Side-chain changes in a minibinder against a Vagococcus solute-binding protein

A loop tryptophan, the only tryptophan at the site, marks where a 64-residue, three-helix minibinder rests its tail on the target, the solute-binding protein family 3/N-terminal domain-containing protein from Vagococcus. Every structure and effect on binding described here is computed rather than measured.

Target sequence: MMKKRLMKTVMVSFVVLTGAGLTACGSQKEESKTTKKETLVVGVDDTFVPMGFRDENDEIVGFDIDLAKEVGKELGMKTKIQPVDWSMKETELLTNKIDVIWNGYTVTPEREKKVAFTMPYLKNEQVIVVLKDSGIKTYADFKNKKVGAQEGSSGEAALLAEPEKLLSYTTSREPIGYPTFTEAFLDLKNKQVDGFIIDSVYAEYYISKSDDGNLYDILPSEFEEEDYAVGVNPKNKGLVEDINKASVSLKEKGKVQEISKKWFGDDRTLIETK

Starting binder: SSDEEEDLKAFDKLLDEAAAYVNANRGKKTTAELVDKIREIHKKYGFDDEKLFRKVVASYFADH

Modelled complex:
């Protein structure tokens, strides 16, 4: 059989659920864009380091901000970066208060019921940060050790969803809860915890920019990967296609790689040219 | 097929029930309690795929 062995079974299930609005029979013709907007309004939560956040000058910056501006330029549009209440992001999108959701926006089955996603542009993983001098190289090395997590985070949930991967080795079989990643890094540096789970995008940024970043190792993820993509109103399929084409063009020009190196120290984007 | 339609219907009910529980109990229950309940709901609807379970959990705890 010439069938490809693609690990798309779960994603096919998710796409089928979210694609229930696709009108396969009696589908309307794709309409060409009859009007072109002059401004792309980009909805963000301006507190998500390093994707979209406030710098020391109170300007909204980040990987997603740079990418959105370049995509806007590729499309001949100005960009307006619009902070939103993140709990209302889909409402703002569906009522056309913003054109896109673009700030580390994870593709999930629940969200696929509400919004259209572009191609994924970045992968996020739950990774474990440790001190280099700890001797911890594998998850099994957490035998009789402690692992931390930010309370309510995706990392905490990942540890608890699959305790056999890491928590079962640890002294308490439960993560040490932290209100913030800053407190977790402080405790790690002071050896009050032996490691902690965190988003790879944050860890890579912090280590690449920190004066003491050389103190840390990142253990490879053994947890499910997350894809970041741009959320678009499902009624605006043309914009999805436009953003996808712009992203590919920017990758061909080396601009995507340049932005990735600026924020992460390497090219880690998912955008592929064809 | 009717088997695929039944699976999709069951998965949709799983997502609705998990969302309802998490929304009603976020801030009142620990992450451990919420994850355990999602695991229970996942099995209730006949889904025993570990990869799918991880994605369902990620859906409700995505940091962004």
């Amino acid at each position: 059989m010439m069938k490809k062995r693609l690990m798309k079974t779960v994603m096919v299930s998710f796409v089928v659920l979210t694609g229930a609005g696709l009108t396969a029979c009696g589908s309307q013709k794709e309409e060409s864009k009859t009007t072109k907007k002059e401004t792309l309004v980009v909805g963000v939560d301006d507190t998500f380091v390093p994707m979209g956040f406030r710098d020391e000058n109170d300007e909204i910056v980040g990987f997603d901000i740079d990418l959105a501006k370049e995509v806007g330029k590729e499309l001949g549009m100005k960009t307006k970066i619009q902070p939103v209440d993140w709990s209302m992001k889909e409402t703002e999108l569906l009522t056309n208060k913003i054109d896109v959701i673009w700030n580390g926006y994870t593709v999930t089955p629940e969200r696929e019921k509400k919004v259209a996603f572009t191609m994924p542009y970045l992968k996020n993983e739950q990774v474990i940060v440790v001190l280099k001098d700890s001797g911890i190289k594998t998850y099994a090395d957490f035998k009789n050790k402690k692992v931390g997590a930010q309370e309510g985070s995706s990392g905490e949930a990942a540890l608890l969803a699959e305790p056999e991967k890491l928590l079962s080795y640890t002294t308490s079989r439960e993560p040490i809860g932290y209100p913030t990643f800053t407190e977790a890094f402080l405790d790690l540096k002071n050896k009050q915890v032996d490691g902690f789970i965190i988003d790879s995008v944050y860890a890579e940024y912090y280590i690449s920019k920190s004066d003491d970043g050389n103190l840390y190792d990142i253990l490879p993820s053994e947890f499910e990967e997350e894809d970041y993509a741009v959320g678009v109103n499902p009624k605006n399929k043309g914009l999805v296609e436009d953003i996808n084409k712009a992203s590919v063009s920017l990758k061909e020009k080396g601009k995507v790689q340049e932005i990735s190196k600026k924020w992460f120290g390497d090219d880690r984007t998912l955008i592929e040219t064809k | 097929s009717s088997d695929e339609e039944e699976d999709l219907k069951a998965f949709d009910k799983l997502l609705d029930e998990a969302a309802a529980y998490v929304n009603a109990n976020r801030g009142k229950k620990t992450t451990a309690e919420l994850v355990d309940k999602i695991r229970e709901i996942h099995k209730k609807y006949g889904f025993d795929d570990e990869k799918l379970f991880r994605k369902v959990v990620a859906s409700y705890f995505a940091d962004h």

At the start, the binder's first helix forms salt bridges with target K113, its second lies against target A157, L160 and A161, and its third meets target E162 and E224. Binder H64 ends the chain against target D45, F48 and W86. Each round makes changes to the parent, the best binder so far, and is judged against it.

1. The changes are D48->T, at a loop residue with no lasting target contact, and R54->P, at a helix 3 arginine that forms salt bridges with target E162 and E224 but lies near target K165. Predicted binding is improved, and both changes are carried forward. P54 rests on E162 without the salt bridges, and binder V35 and R39 lose contacts with target A161. Relief of repulsion from K165 may contribute, as may proline's rigidity near the start of a helix, but neither change is tested alone.

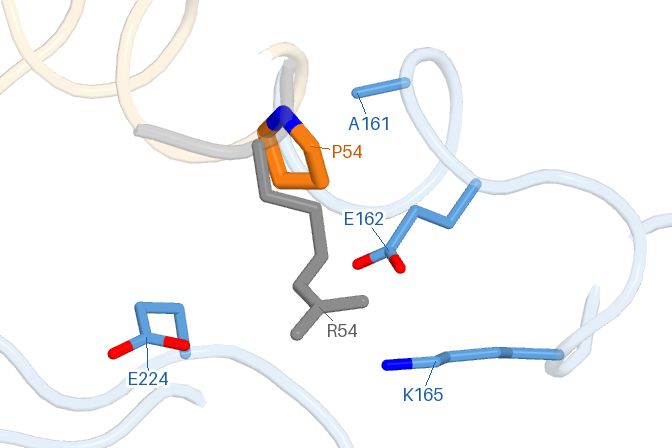
R54->P near target E162, K165 and E224, with the old side chain in gray, the new one in orange and target residues in blue. Dashes in these pictures mark polar contacts in a single prediction; the description keeps to bonds found in a majority of the models.

2. In helix 1, E4->D shortens a glutamate that grazes target V10, and L15->K replaces a leucine lying against target P109, E110 and K113. The variant scores far below the parent. D4 has no stable partner, K15 sits close to K113, and the salt bridge from binder D16 to K113 disappears. Putting a positive charge beside a target lysine, in place of a nonpolar contact, is a likely cost.

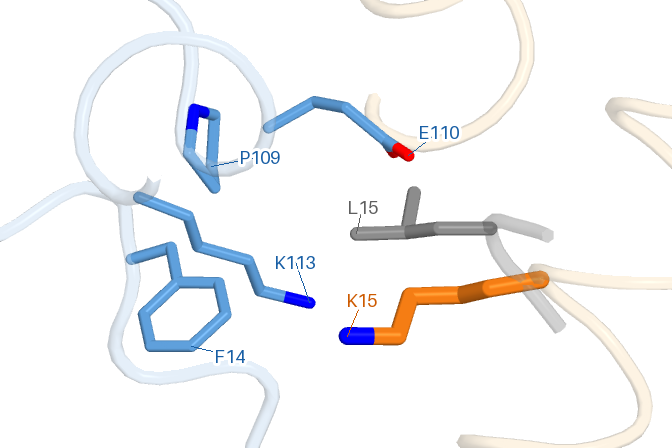
L15->K beside target P109, E110 and K113.

3. Two phenylalanines are replaced: F11->L in helix 1, where the ring touches target M11, and F53->Q in helix 3, where it touches target A161. Predicted binding is greatly reduced. The variant cannot be placed reliably on the target, so its contacts are unknown. Losing both rings may weaken hydrophobic packing at the interface or within the binder.

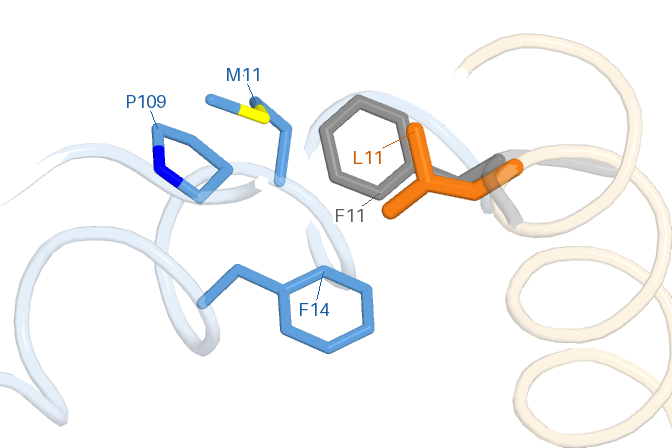
F11->L near target M11, F14 and P109, with the variant superimposed on the parent's pose.

4. L8->A trims a helix 1 leucine that contacts target F14, while A58->K extends a helix 3 alanine that only skims target T108. The pair is predicted to boost binding, and both changes join the parent. A8 leaves the interface, but K58 lies along target T106 and forms a salt bridge with E226. Binder V35 and R39 regain target A161, and binder S59 trades T108 for a hydrogen bond to the target E110 backbone. A long cation plausibly suits this acidic edge, although A8 may also contribute.

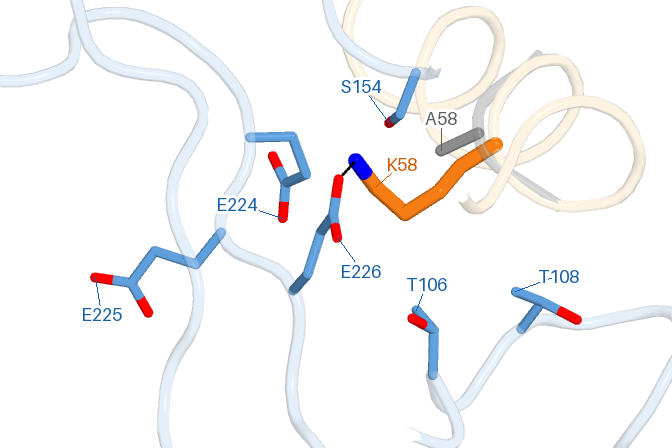
A58->K among target T106, T108 and E226.

5. D12->E lengthens a helix 1 aspartate that brushes target K113. With it comes D63->N in the tail, where the aspartate contacts target F48, S153 and S154, hydrogen-bonds to the S154 backbone and lies near the like charge of D199. Predicted binding is reduced. E12 still only brushes K113, while N63 adds hydrogen bonds to S154 and D199 but, of its packing partners, keeps only F48. These seemingly favorable bonds leave the decline without a clear explanation.

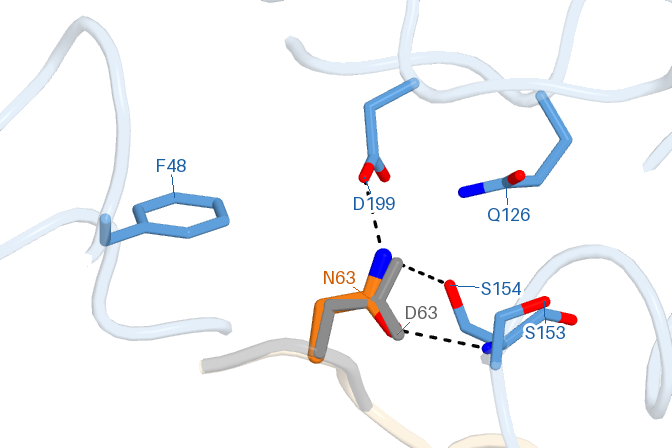
D63->N with target F48, S153, S154 and D199.

6. The same D63->N, beside target F48, S153 and S154, is paired with K13->A, at a helix 1 position away from the interface. This design scores below the parent. A13 makes no contact, and N63 again bonds to S154 and D199. Binder H64 gains a hydrogen bond to the target N103 backbone, while S59 loses its bond to E110. The shared change suggests that aspartate's fit against S153 and S154 may matter more than the nearby repulsion.

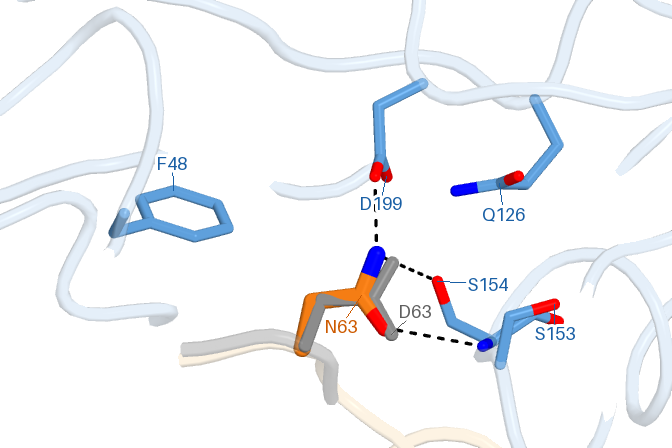
D63->N near target F48, Q126, S154 and D199.

7. A24->K alters another helix 1 residue without a target partner, and D63->N again replaces the aspartate at target S154. Together they are predicted to diminish binding. K24 stays clear of the target, N63 bonds to S154 and D199, and binder S59 loses its hydrogen bond. Similar results with different companion changes point to N63 as the probable cause.

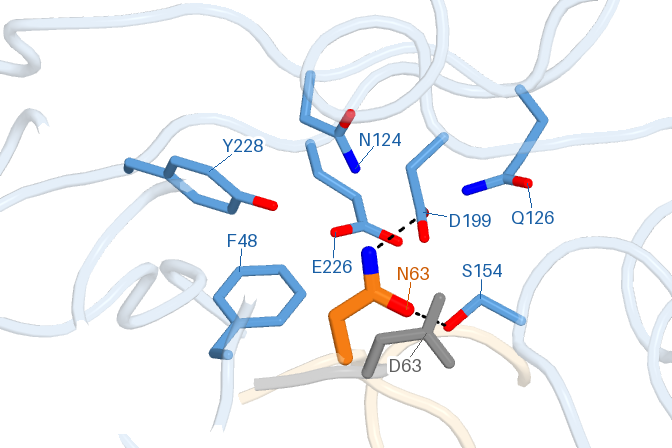
D63->N surrounded by target F48, N124, S154, D199 and Y228.

8. K55->R replaces a helix 3 lysine paired with target E224, and D63->R reverses the charge next to target F48, S153 and S154. Predicted binding is sharply reduced. R55 keeps the salt bridge and also reaches target M11. R63 gives up all the aspartate's contacts, making only a hydrogen bond from its backbone to target W86. Arginine is probably too large for this position, even with acidic D199 nearby.

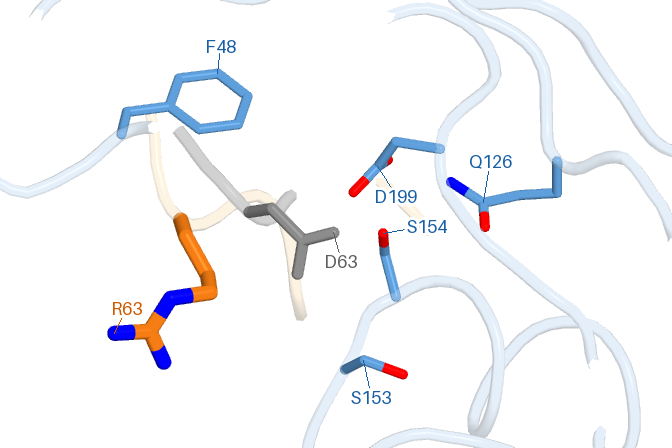
D63->R with target F48, S153, S154 and D199.

9. E4->D, at a residue with no persistent contact in this parent, accompanies A62->Q, at a tail alanine resting on target T106. The result scores below the parent. D4 gains a salt bridge with target R5, and Q62 a hydrogen bond to target R111. However, neither binder position 62 nor K58 now lies against T106, and binder V35 and S59 lose contacts. The larger side chain may disturb a close fit that the new polar contacts cannot replace.

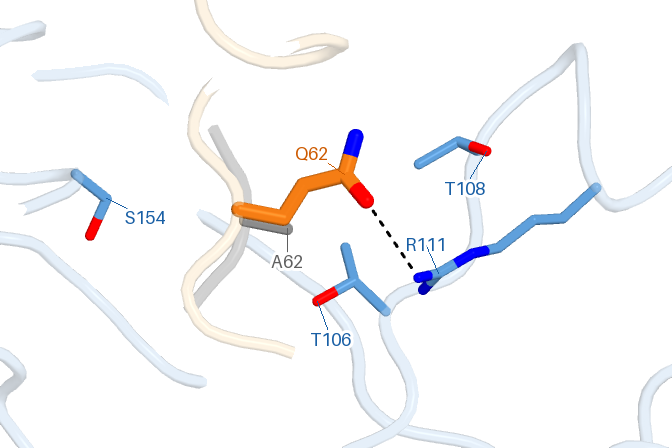
A62->Q near target T106, T108 and R111.

10. In helix 1, D3->S removes an aspartate that forms a salt bridge with target R5, and D12->E extends the one grazing target K113. The changes are predicted to diminish binding greatly. S3 hydrogen-bonds to R5 and E12 forms a salt bridge with K113, while binder F11, V35 and R39 lose contacts with target P109, A161 and L160, respectively. Losing the R5 charge pair and this packing may outweigh the gains, though the size of the drop is hard to explain.

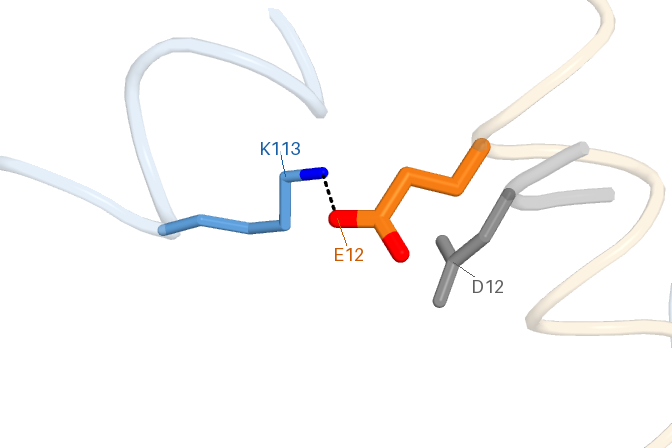
D12->E beside target K113.

11. F11->L replaces the ring lying against target M11 and P109, and D63->N replaces the aspartate at target F48, S153 and S154. Predicted binding is reduced. L11 holds no lasting contact, binder F47 parts from target L6, and N63 bonds to S154 and D199 as before. Leucine seems too short to stand in for the ring, but its cost cannot be separated from that of N63.

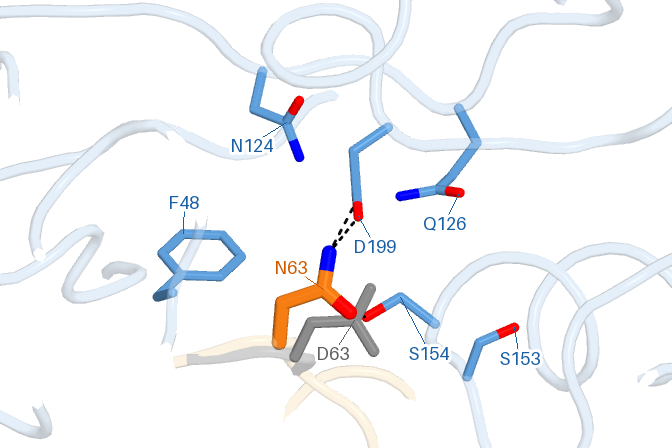
D63->N amid target F48, Q126, S153, S154 and D199.

12. F47->E puts a charge in place of a loop phenylalanine that touches target L6, and L52->Y enlarges a helix 3 residue that currently lacks a target partner. The variant scores below the parent. The binder shifts on the target: Y52 takes over L6, E47 touches nothing consistently, and binder R39, K58 and S59 each lose a contact. Glutamate is probably a poor match for this nonpolar patch, though the tyrosine could also drive the shift.

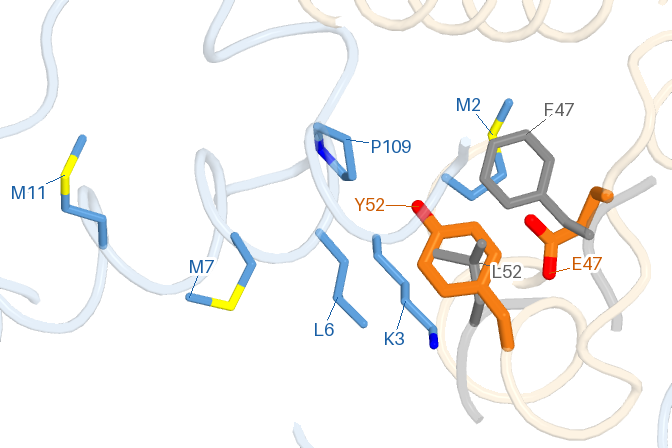
L52->Y and F47->E near target L6, M7 and M11.

13. F11->L, at the contact with target M11 and P109, is combined with H64->F. The terminal histidine hydrogen-bonds to target D45, nestles against F48 and W86, and bonds through its backbone to R111. Predicted binding is greatly reduced. The pose moves, L11 is disengaged, and F64 touches only target S153. Binder F61 also loses its backbone bond to target S154. Phenylalanine cannot supply histidine's side-chain hydrogen bond, which suggests that an aromatic ring alone is insufficient here.

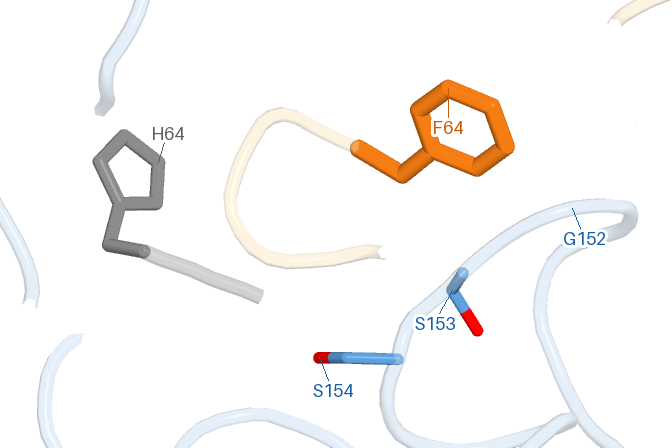
H64->F near target G152, S153 and S154, with the parent superimposed on the new pose.

14. K58->A removes the lysine contacting target T106 and E226, and A62->S adds a hydroxyl to the alanine on T106. This pair is predicted to diminish binding. S62 stays against T106 and adds a hydrogen bond, whereas A58 has no stable contact and binder F61 loses its backbone bond to target S154. Together with round 4, this supports a useful role for K58, although neither round isolates it.

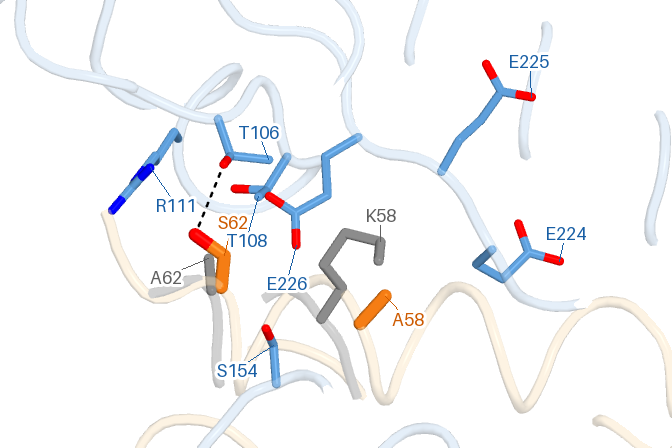
K58->A and A62->S with target T106, T108 and E226.

15. D12->Y places a ring where aspartate lightly touches target K113, and S59->R replaces the helix 3 serine bonded to the target E110 backbone. The design scores far below the parent. No dependable pose emerges, so contacts cannot explain the result. One possibility is that arginine is too bulky where helix 3 approaches the target backbone.

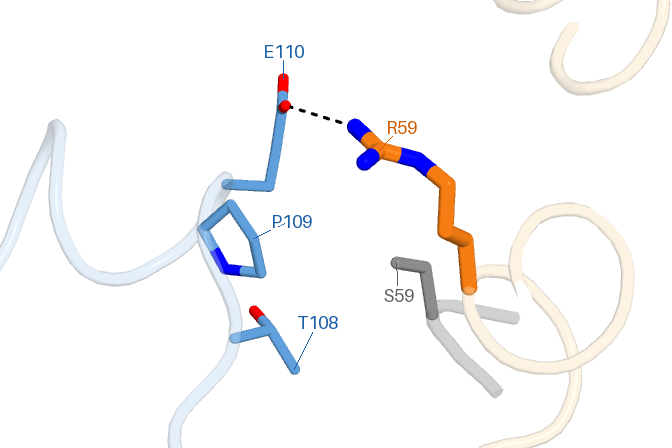
S59->R beside target T108, P109 and E110.

16. T31->L replaces a helix 2 threonine that hydrogen-bonds to target E156 and also touches A157 and L160, while F47->E removes the ring on target L6. Predicted binding is strongly reduced. L31 keeps the packing and reaches target G152 but cannot form the hydrogen bond, and E47 moves to target M2. Binder V35 loses target A157, and A62 loses T106. The drop exceeds that in round 12, which shares E47, hinting that the threonine's hydroxyl or compact shape matters.

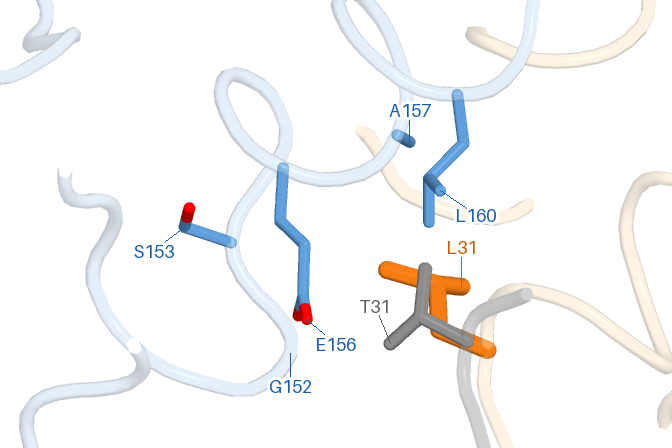
T31->L against target G152, E156, A157 and L160.

17. D3->N neutralizes the aspartate paired with target R5, and F11->W enlarges the ring on target M11 and P109. The changes are predicted to diminish binding. N3 loses R5 altogether, W11 keeps P109 but exchanges M11 for target V10, and binder V35, R39 and K58 each lose a contact. Either the missing charge pair or the altered fit of the ring could be responsible.

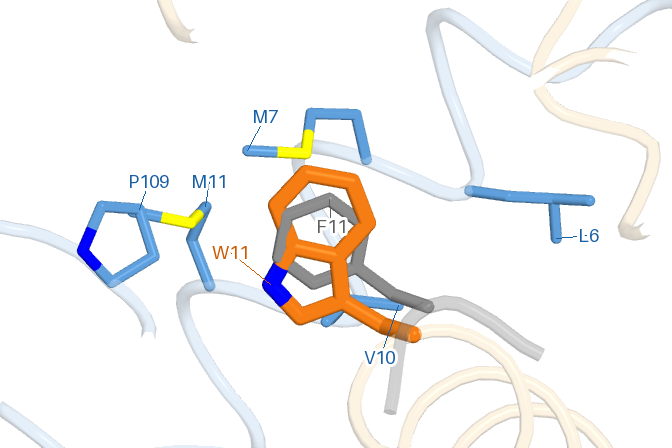
F11->W among target V10, M11 and P109.

18. Two aspartates become aromatic: D3->W at the salt bridge with target R5, and D63->H beside target F48, S153 and S154. This variant scores far below the parent. The binder is displaced, W3 merely grazes target M7, and H63 makes only a backbone hydrogen bond to target W86. As in round 8, a larger residue at position 63 abandons the aspartate's contacts, and losing R5 may add to the cost.

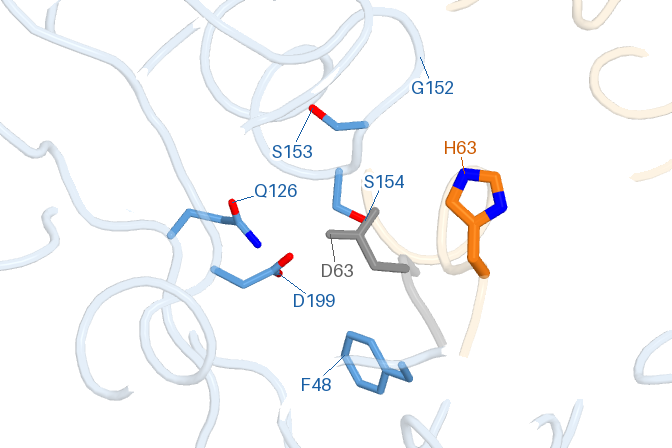
D63->H with target F48, S153, S154 and D199.

The best design is the one from round 4, carrying L8->A, D48->T, R54->P and A58->K. It scores far above the starting binder, and its interface is predicted with confidence.

Final binder: SSDEEEDAKAFDKLLDEAAAYVNANRGKKTTAELVDKIREIHKKYGFTDEKLFPKVVKSYFADH

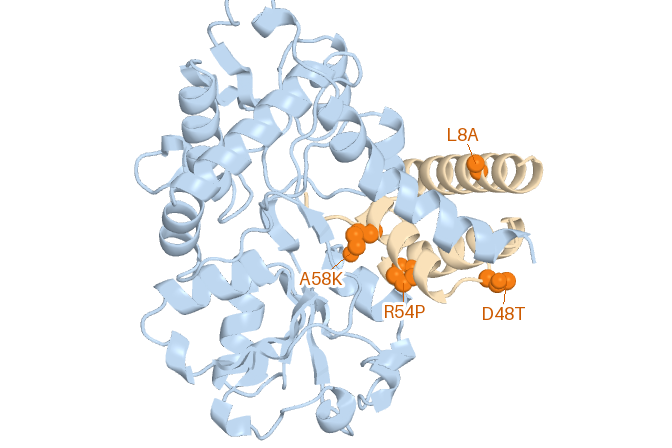
The final complex, with the target in pale blue, the binder in pale orange and side chains that differ from the start as orange spheres.

Because changes come in pairs, preferences at single positions remain inferences. In the binder's tail, the predictions favor a small A62 on target T106, a compact D63 against target F48, S153 and S154, and a hydrogen-bonding ring, H64, at target D45 and W86. In helix 3 they favor P54 by target E162, lysines at 55 and 58 facing target E224 and E226, and a small polar S59 at the target E110 backbone.

The favored design also keeps nonpolar contacts: binder F11 on target M11 and P109, binder L15 on P109, binder F47 on target L6, and binder V35, F53, V57 and F61 around target A157 and A161. Polar contacts border these, with binder T31 bonded to target E156, binder D3 and D7 paired with target R5, and binder D16 with target K113.

The predictions disfavor designs that put a positive charge beside target K113, replace the contacting phenylalanines, neutralize binder D3 or D63, or add bulk at binder positions 59, 62 or 63. An extra hydrogen bond or salt bridge often fails to improve predicted binding when existing packing is lost along with it.